Nanobody design against a Flavobacteriaceae response regulatory domain-containing protein

The target is a response regulatory domain-containing protein from Flavobacteriaceae, possibly a single domain of it: MNNLERLNTILLVDDDEASNFLHSIFINKLDLDVNINSALNGQEAIEFILGKGQEELELPCMVMLDLRMPIMDGWQFMKAYEELVPKKLKDQITIVLVTISDNKEDKERAIANEYIADFSQKPLSDATFKALIHKHYNLATT

The starting nanobody, numbered sequentially along the chain, is: DVQLQESGGGLVQAGGSLRLSCAASGSISNFYVMGWWRQAPGKEREFVARITSDGIIDLADSVKGRFTISIDSAENTLALQMNRLKPEDTAVYYCFALYERTYWGQGTQVTVSS

Predicted complex (target, then binder):
């Protein structure tokens, strides 16, 4: 059951470009052989996953999904993900929801969704990313 | 390690049709997403069409009703049927496929003359 594979891509989904940049710095401090991509909303994230974006995806992929975004928020992304992404591709993607607050309704909704693997509260740090990656994947160094 | 090779491009008059094919060296059963992008001179690459392994199809608004995407699993090929071609469809057309990672073909030229 817990045959952890090495993570190849992290997709940072947050409408705040500065947050995406800072989080990429934290991930790079881990010295892992992982590709880091970012999206500014749920639409860009779904396009990245389905090959409609400009950037390349290498599986398996962990998605760090912020709930509150313009154009397509995190819950709207989850609806599109469930409807459009092939079942076997979902097996290669780990979705982690990220939020500023300890909102019980969002937490309960996340737990109830079979495609959401984890929930994390901001602020994120390099230690947070290391813990999340270790929980779901085998750690790999460059 | 998947290789993608496009064919079927060429010169065609406006209003005409072309059928592009993309042959994949990998097993068709292992893909997650396949599709087509295009790039006109001096422009960024533009999404055209995709099909998922579950058979869900998406087409760019500019080609809806004119283009059809399909998979021939027996031939291990992806096809793009392009009807009622317009000069603005002139571009290099690239096949892409998501297996364990994204692969791209080298592209095939489509030129639509007025």
């Amino acid at each position: 059951m817990n045959n952890l594979e090495r993570l190849n891509t992290i997709l940072l989904v947050d409408d705040d470009e500065a947050s995406n940049f800072l989080h990429s710095i934290f991930i790079n401090k881990l010295d892992l052989d992982v590709n880091i991509n970012s999206a500014l909303n749920g639409q860009e994230a779904i396009e990245f996953i389905l090959g409609k974006g400009q950037e390349e995806l290498e599986l398996p992929c962990m998605v760090m999904l912020d709930l509150r975004m313009p154009i397509m928020d995190g819950w709207q992304f989850m609806k599109a993900y469930e409807e459009l992404v092939p079942k076997k591709l979902k097996d290669q993607i780990t979705i982690v929801l990220v939020t500023i607050s300890d909102n019980k309704e969002d937490k309960e909704r996340a737990i109830a969704n079979e495609y959401i693997a984890d929930f994390s509260q901001k602020p994120l740090s390099d230690a947070t990313f290391k813990a999340l990656i270790h929980k779901h994947y085998n750690l790999a160094t460059t | 390690d998947v290789q993608l090779q496009e064919s079927g491009g060429g010169l065609v008059q406006a209003g005409g049709s072309l059928r592009l094919s993309c042959a994949a060296s990998g097993s068709i059963s292992n893909f997650y997403v396949m599709g087509w992008w295009r790039q006109a001179p001096g422009k960024e690459r533009e999404f055209v069409a995709r099909i998922t392994s579950d058979g869900i199809i998406d087409l760019a608004d500019s080609v809806k009703g004119r283009f059809t995407i399909s998979i021939d699993s027996a031939e291990n090929t992806l096809a793009l049927q392009m009807n009622r071609l317009k000069p603005e469809d002139t571009a290099v057309y690239y096949c892409f496929a998501l297996y364990e990672r994204t692969y791209w073909g080298q592209g095939t030229q489509v030129t639509v003359s007025s």

Nothing here is measured experimentally; all structures and binding effects are computational predictions.

1. What does E100V, in the nanobody's CDR3, do to predicted binding? Result: It weakens it. Both E100 and V100 make a backbone-to-backbone hydrogen bond with target L59, an interaction that needs no particular side chain. The losses appear in CDR1, where S29 and F31 give up their backbone hydrogen bonds to target K88. A change can therefore keep its own contact and still unsettle another loop. The starting design remains the parent sequence, the one on which the next design is built.

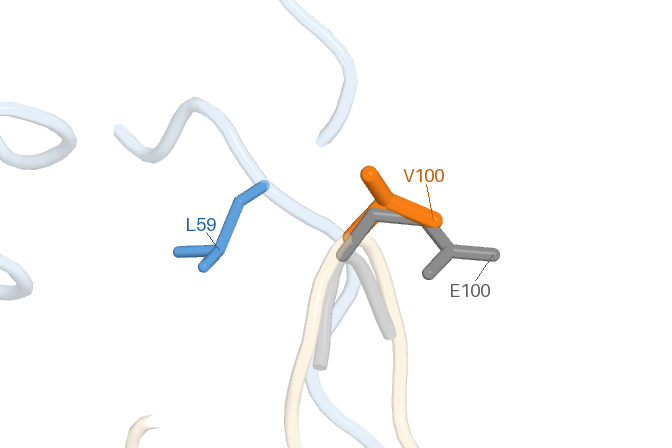
E100V beside target L59, with the old side chain in gray, the new one in orange and target residues in blue. These views use one predicted model apiece and draw its polar contacts as dashes; the discussion ignores those that don't recur across predictions.

2. Briefly: how does D58Y, in CDR2, affect predicted binding? Result: It impairs it. Nanobody D58 forms a salt bridge with K52, in a loop of the target, whereas Y58 finds no lasting contact. The hydrogen bond from nanobody S29 to target K88 also disappears. Tyrosine has no negative charge to offer the lysine, which probably accounts for the decline. D58 stays.

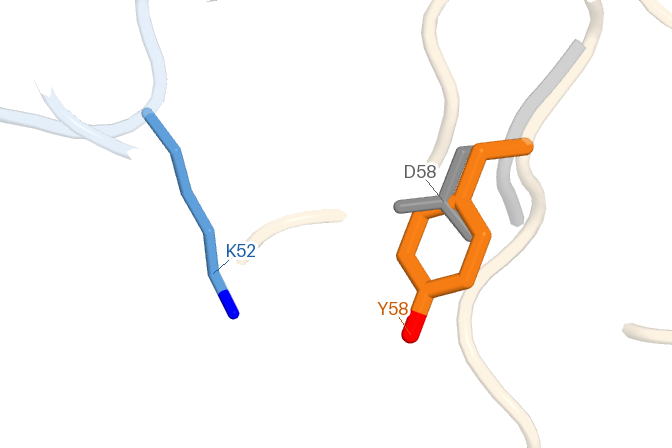
D58Y with target K52.

3. Does E100I bring about stronger predicted binding than that of the parent sequence? Result: No, it weakens sharply. The parent's E100 bonds through its backbone to target L59, but this design yields no reliable model of the complex, so its contacts cannot be read. Isoleucine, like valine, is hydrophobic and branched close to the backbone, and that kind of side chain may suit this part of CDR3 poorly. The change is dropped.

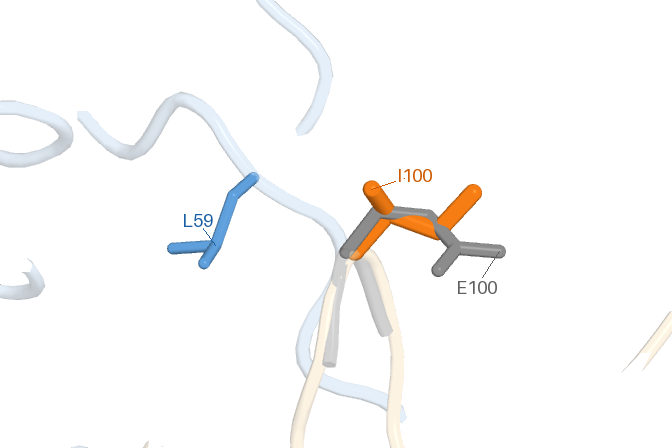
E100I next to target L59.

4. If we make Y32W in CDR1, with R101N and T102W in CDR3, do we lose predicted affinity? Result: Yes, it falls steeply. In the parent, Y32 rests against target L59, K88 and L89, and R101 lies along target E58. Nanobody T102 touches target E56 and shares a backbone hydrogen bond with target L57. The new design cannot be placed on the target with confidence. Two bulky tryptophans could crowd the interface, but no single change can be blamed, and none is kept.

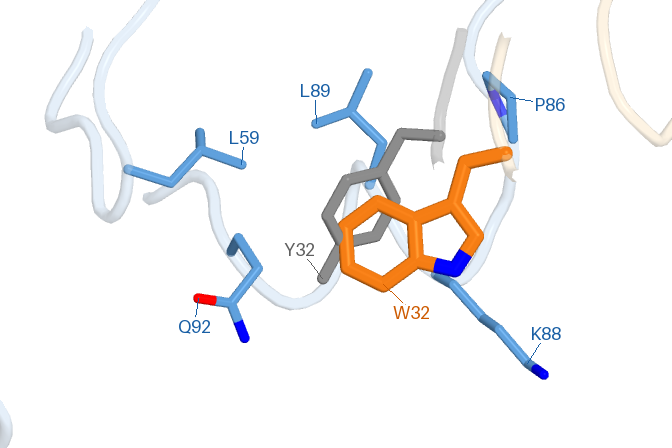
Y32W among target L59, P86, K88, L89 and Q92.

5. What do D58E in CDR2 and Y99R and R101L in CDR3 do to predicted binding? Result: They weaken it greatly. The parent pairs D58 with target K52 and sets R101 against target E58, while its Y99 only grazes target L59. No dependable binding arrangement emerges for the new design. Glutamate preserves the charge at position 58 with a longer reach, but the accompanying changes hide whether that alone would be tolerated. The parent sequence stands.

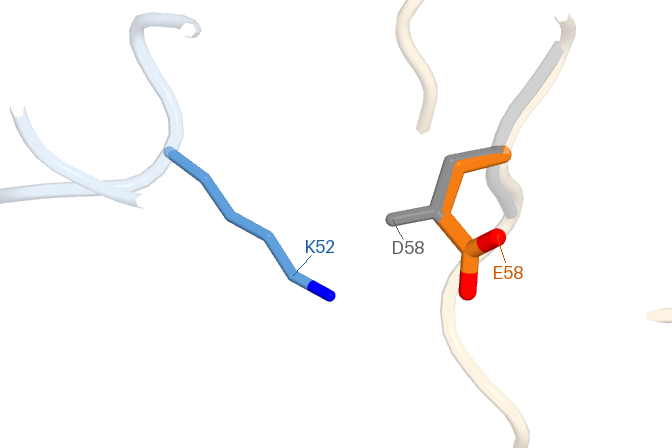
D58E near target K52, with the design overlaid on the parent's pose.

6. Briefly: what is the predicted effect of D54L, in CDR2? Result: It impairs binding severely. Nanobody D54 sits against target P86 and hydrogen-bonds to the backbone of target K87, where a loop runs into a helix. With leucine, the position of the nanobody becomes uncertain. Aspartate is well suited to accepting hydrogen bonds from exposed backbone at the start of a helix, and leucine's side chain cannot do so, a likely reason for the loss. D54 is retained.

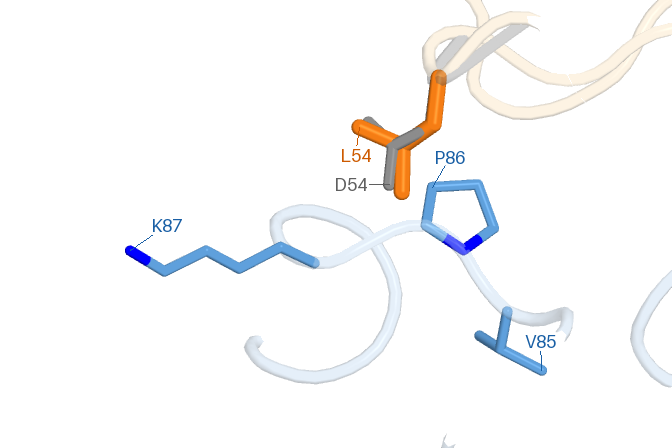
D54L by target V85, P86 and K87, with the design overlaid on the parent's pose.

7. Do V33I in CDR1 and R50Y and D54S in CDR2 bring about stronger predicted binding than the parent's? Result: No, it is much weaker. Nanobody V33 and R50 both lean on L50 in a target helix, and D54 engages target P86 and K87. The altered complex is too uncertain to show what replaces these contacts. Losing the aspartate is a plausible cause, given design 6, though either of the other changes could contribute. All three are set aside.

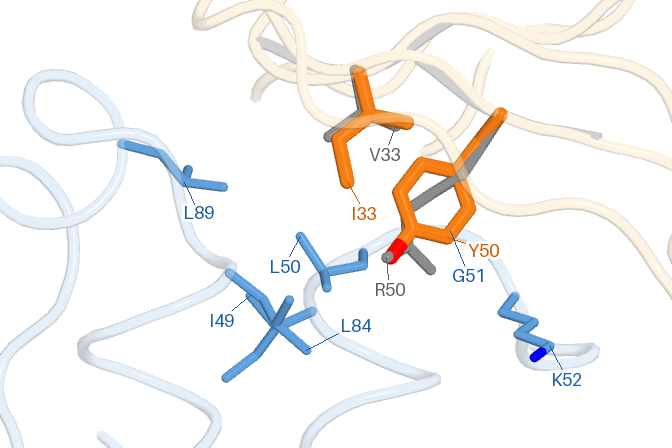
R50Y and V33I near target I49, L50, G51, K52, L84 and L89, with the design overlaid on the parent's pose.

8. If we make I56W, in CDR2, do we lose predicted affinity? Result: Yes, it falls. Nanobody I56 contacts target L84, and the larger W56 reaches both L84 and L50 of the target. Nanobody R50 also gains a hydrogen bond to the backbone of target L50, while F31 loses its bond to target K88. The added contacts do not explain the decline, although a large ring might shift the fit enough to cost more than it brings. I56 stays.

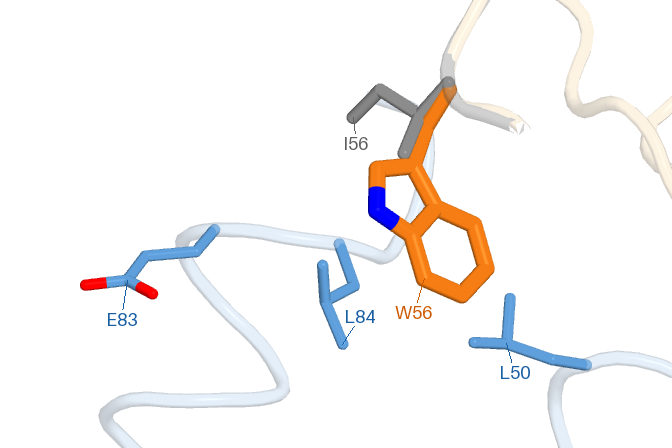
I56W with target L50, E83 and L84.

9. What do I56V in CDR2 and L98Q and R101Y in CDR3 do to predicted binding? Result: They weaken it substantially. In the parent, I56 meets target L84, L98 nestles against target L57 and L89, and R101 meets target E58. The new design has no trustworthy modelled arrangement. Shortening one hydrophobic side chain and making another polar could erode the contact with the target's leucines, but these effects cannot be separated from that of R101Y. The parent is unchanged.

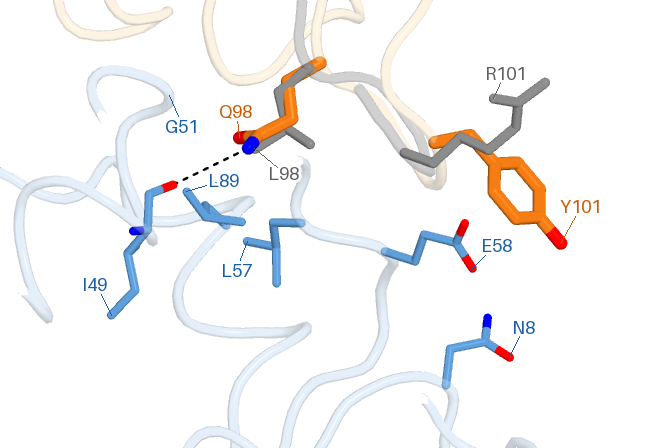
L98Q and R101Y with target N8, I49, G51, L57, E58 and L89.

10. Briefly: how does predicted binding respond to L98F, in CDR3? Result: It is badly impaired. Nanobody L98 fits against target L57 and L89, and with phenylalanine in its place the complex is no longer modelled convincingly. Both side chains are hydrophobic, so shape is the likelier problem: a broad, rigid ring may not fit where a leucine does. L98 is retained.

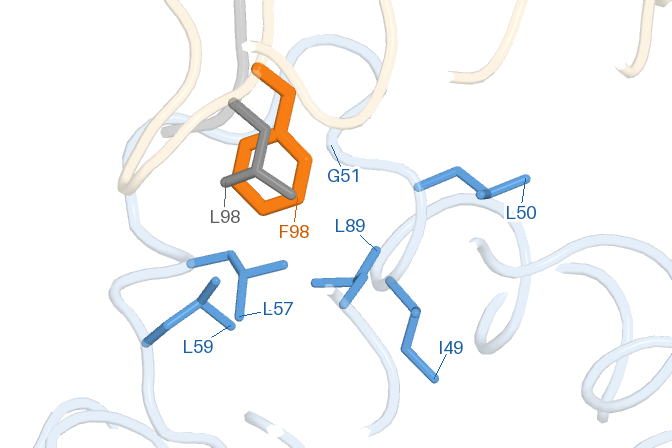
L98F among target I49, L50, G51, L57, L59 and L89.

11. Does Y99L, in CDR3, bring about stronger predicted binding than that of the parent sequence? Result: Yes, stronger binding is predicted. Tyrosine and leucine alike make only glancing contact with target L59. Elsewhere, nanobody F31 loses its hydrogen bond to target K88, L98 loses contact with target L57, and R101 with target E58. These contacts do not account for the gain, which might instead come from the way CDR3 holds its shape. Y99L becomes part of the parent sequence.

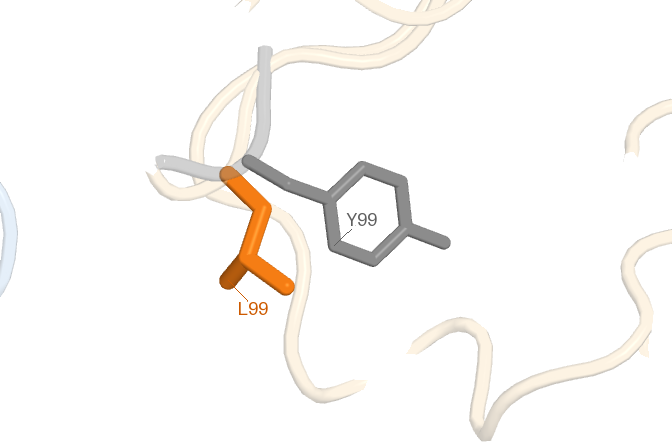
Y99L, with no target residue close enough to be drawn.

12. If we make Y32D in CDR1, with R50K and T52I in CDR2, do we lose predicted affinity? Result: Yes, a great deal. The parent's Y32 lies against target L59, K88 and L89, its R50 against target L50, and its T52 against target P86. The prediction gives no secure placement for the new design. Trading an aromatic ring for a small charged group beside two leucines looks costly, but that change is not tested alone. None of the three is carried forward.

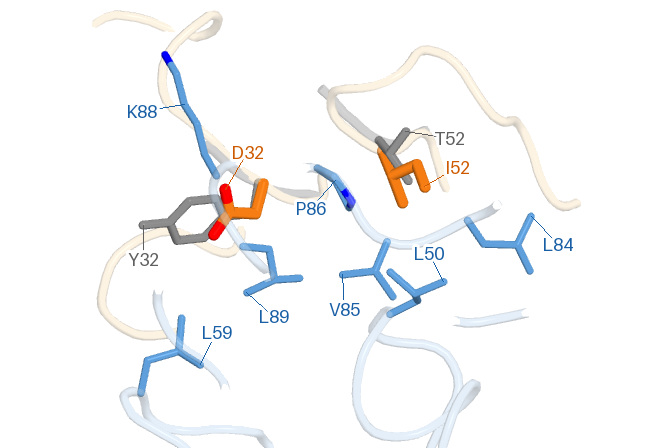
Y32D and T52I near target L50, L59, L84, V85, P86, K88 and L89, with the design overlaid on the parent's pose.

13. What does E100S, in CDR3, do to predicted binding? Result: It weakens it sharply. Serine keeps the backbone hydrogen bond to target L59. The design even recovers contacts between nanobody L98 and target L57, and between nanobody R101 and target E58, along with the backbone bond from T102 to target L57. The contacts thus offer no explanation for the drop. The parent keeps E100.

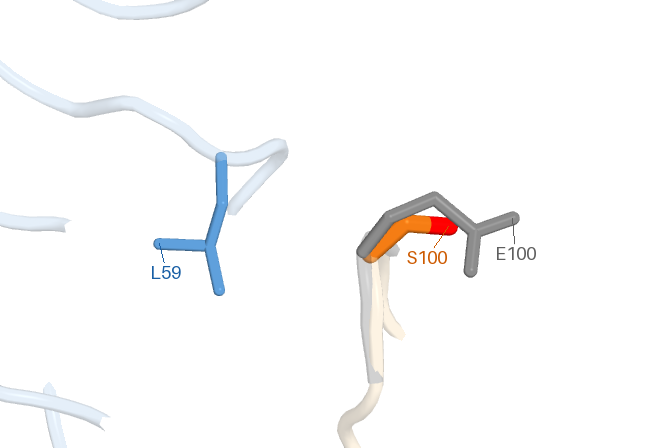
E100S beside target L59.

14. Briefly: what do V33I in CDR1 and E100S and T102R in CDR3 mean together for predicted binding? Result: They improve it. Nanobody I33 contacts target L50 as valine does, and S100 keeps the backbone bond to target L59. The visible difference is at position 102. Threonine merely touches target E56, whereas arginine adds a salt bridge to it and hydrogen bonds to the backbone of target G51, G53 and E55. A long, positively charged hydrogen-bond donor suits this acidic loop and may drive the gain, although no design isolates it. All three changes enter the parent, including E100S, which is unfavorable alone in design 13.

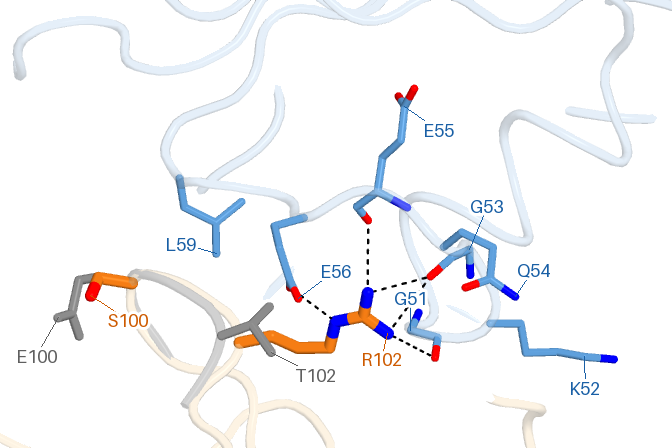
T102R and E100S with target G51, K52, G53, Q54, E55, E56 and L59.

15. Does D58S, in CDR2, bring about stronger predicted binding than the new parent's? Result: No, it weakens considerably. The salt bridge to target K52 gives way to the faintest of contacts. Nanobody Y32 also loses touch with target Q92, F96 with target G51, and R50 no longer bonds to the backbone of target L50. A new contact between R102 and target G51 does not compensate. With both a small and a large neutral replacement faring worse, the negative charge appears to matter. D58 stays.

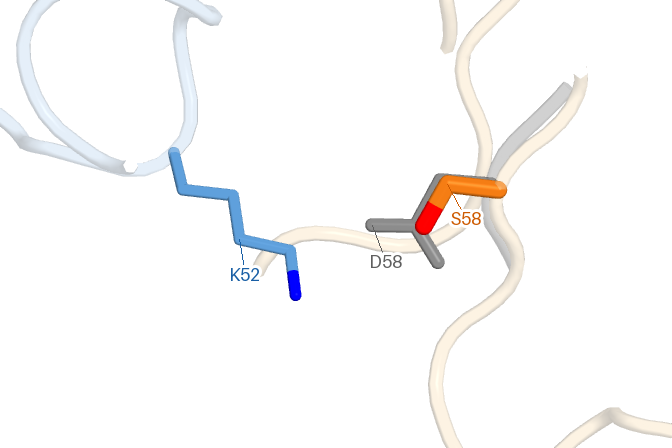
D58S with target K52.

16. If we make R50I, in CDR2, do we lose predicted affinity? Result: No, we gain it. Nanobody R50 touches target L50 and hydrogen-bonds to its backbone, while I50 gives up both interactions and settles against target K52. Isoleucine may cushion the hydrocarbon stem of that lysine, and it removes a positive charge from the lysine's neighborhood. Either effect could outweigh the lost hydrogen bond. R50I joins the parent sequence.

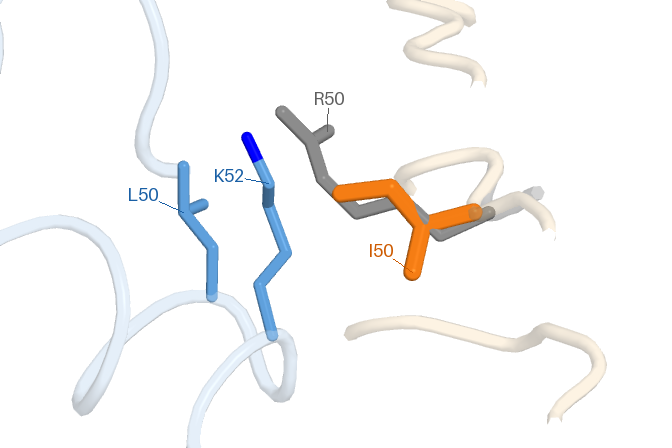
R50I with target L50 and K52.

17. What do F31L in CDR1, D54G in CDR2 and L98K in CDR3 do to predicted binding? Result: They weaken it greatly. Nanobody F31 only brushes target K88, and L31 has no stable contact. G54 loses the aspartate's hold on target P86 and K87. K98 trades hydrophobic contact with target L89 for a salt bridge to target E56 and a hydrogen bond to the backbone of target L57. Meanwhile, nanobody R45 loses its own salt bridge to E56, and I56 and R101 part from target L84 and E58, respectively. The lysine may simply displace an existing partner of E56, but the blame cannot be assigned to one change. None is kept.

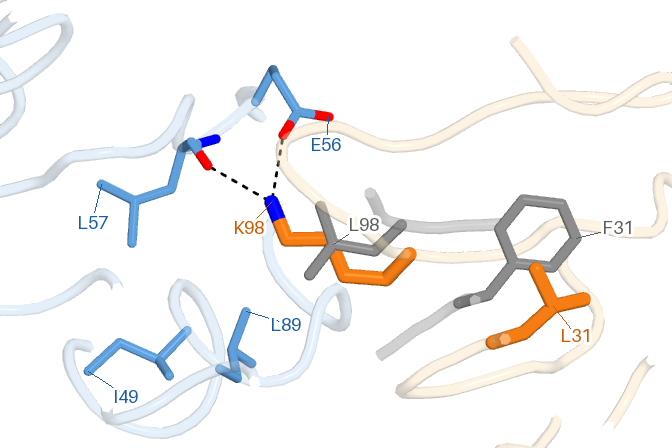
L98K and F31L with target I49, E56, L57 and L89.

18. Briefly: how does S100R, in CDR3, affect predicted binding? Result: It has no notable effect. Arginine makes the same backbone hydrogen bond to target L59 as serine. Nanobody I33 gains contact with target L89, while R45 loses its salt bridge to target E56, and the two may roughly cancel. The parent keeps S100.

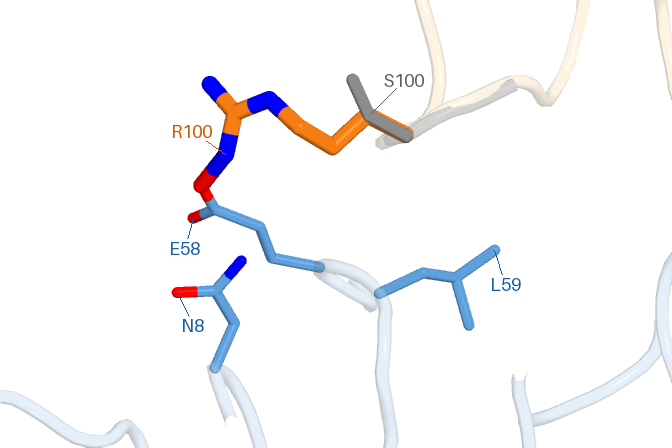
S100R near target N8, E58 and L59.

The best design overall is design 16, which carries V33I, R50I, Y99L, E100S and T102R. It has a confidently modelled interface and is predicted to bind far better than the starting nanobody.

Its sequence is: DVQLQESGGGLVQAGGSLRLSCAASGSISNFYIMGWWRQAPGKEREFVAIITSDGIIDLADSVKGRFTISIDSAENTLALQMNRLKPEDTAVYYCFALLSRRYWGQGTQVTVSS

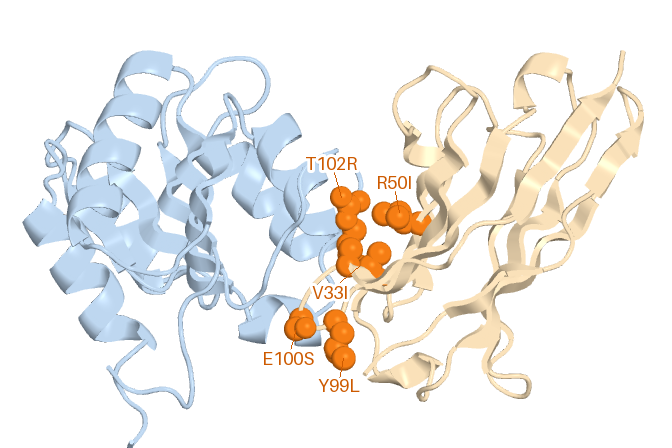
The whole final complex, with the target in pale blue, the nanobody in pale orange and the side chains that differ from the start as orange spheres.

The predictions favor a binder that grips the target's loop from G51 to L59 with charged and hydrogen-bonding groups. Nanobody D58 supplies a negative charge for target K52, with hydrophobic I50 and F47 alongside. R102 and R45 supply positive charges for target E56, and R102 and W37 bond to the loop's backbone. R101 rests on target E58, while W104 hydrogen-bonds to target E56.

On the neighboring helices, the predictions favor hydrophobic side chains of matching size: nanobody I33 at target L50, I56 at L84, L98 at L89, and the ring of Y32 at K88, L89 and Q92. Target P86 and K87 are best met by the small, polar D54. Leucine is preferred to tyrosine at nanobody position 99, despite minimal contact. Position 100 binds through its backbone, yet its side chain matters in a way that depends on the rest of the sequence, with serine and arginine about equal in the final setting.

The changes to avoid, on these predictions, are removing the aspartate at nanobody position 54 or 58, placing large aromatic rings at 56 or 98, and using valine or isoleucine at 100, at least in the starting sequence. Extra contacts alone are no assurance of stronger predicted binding.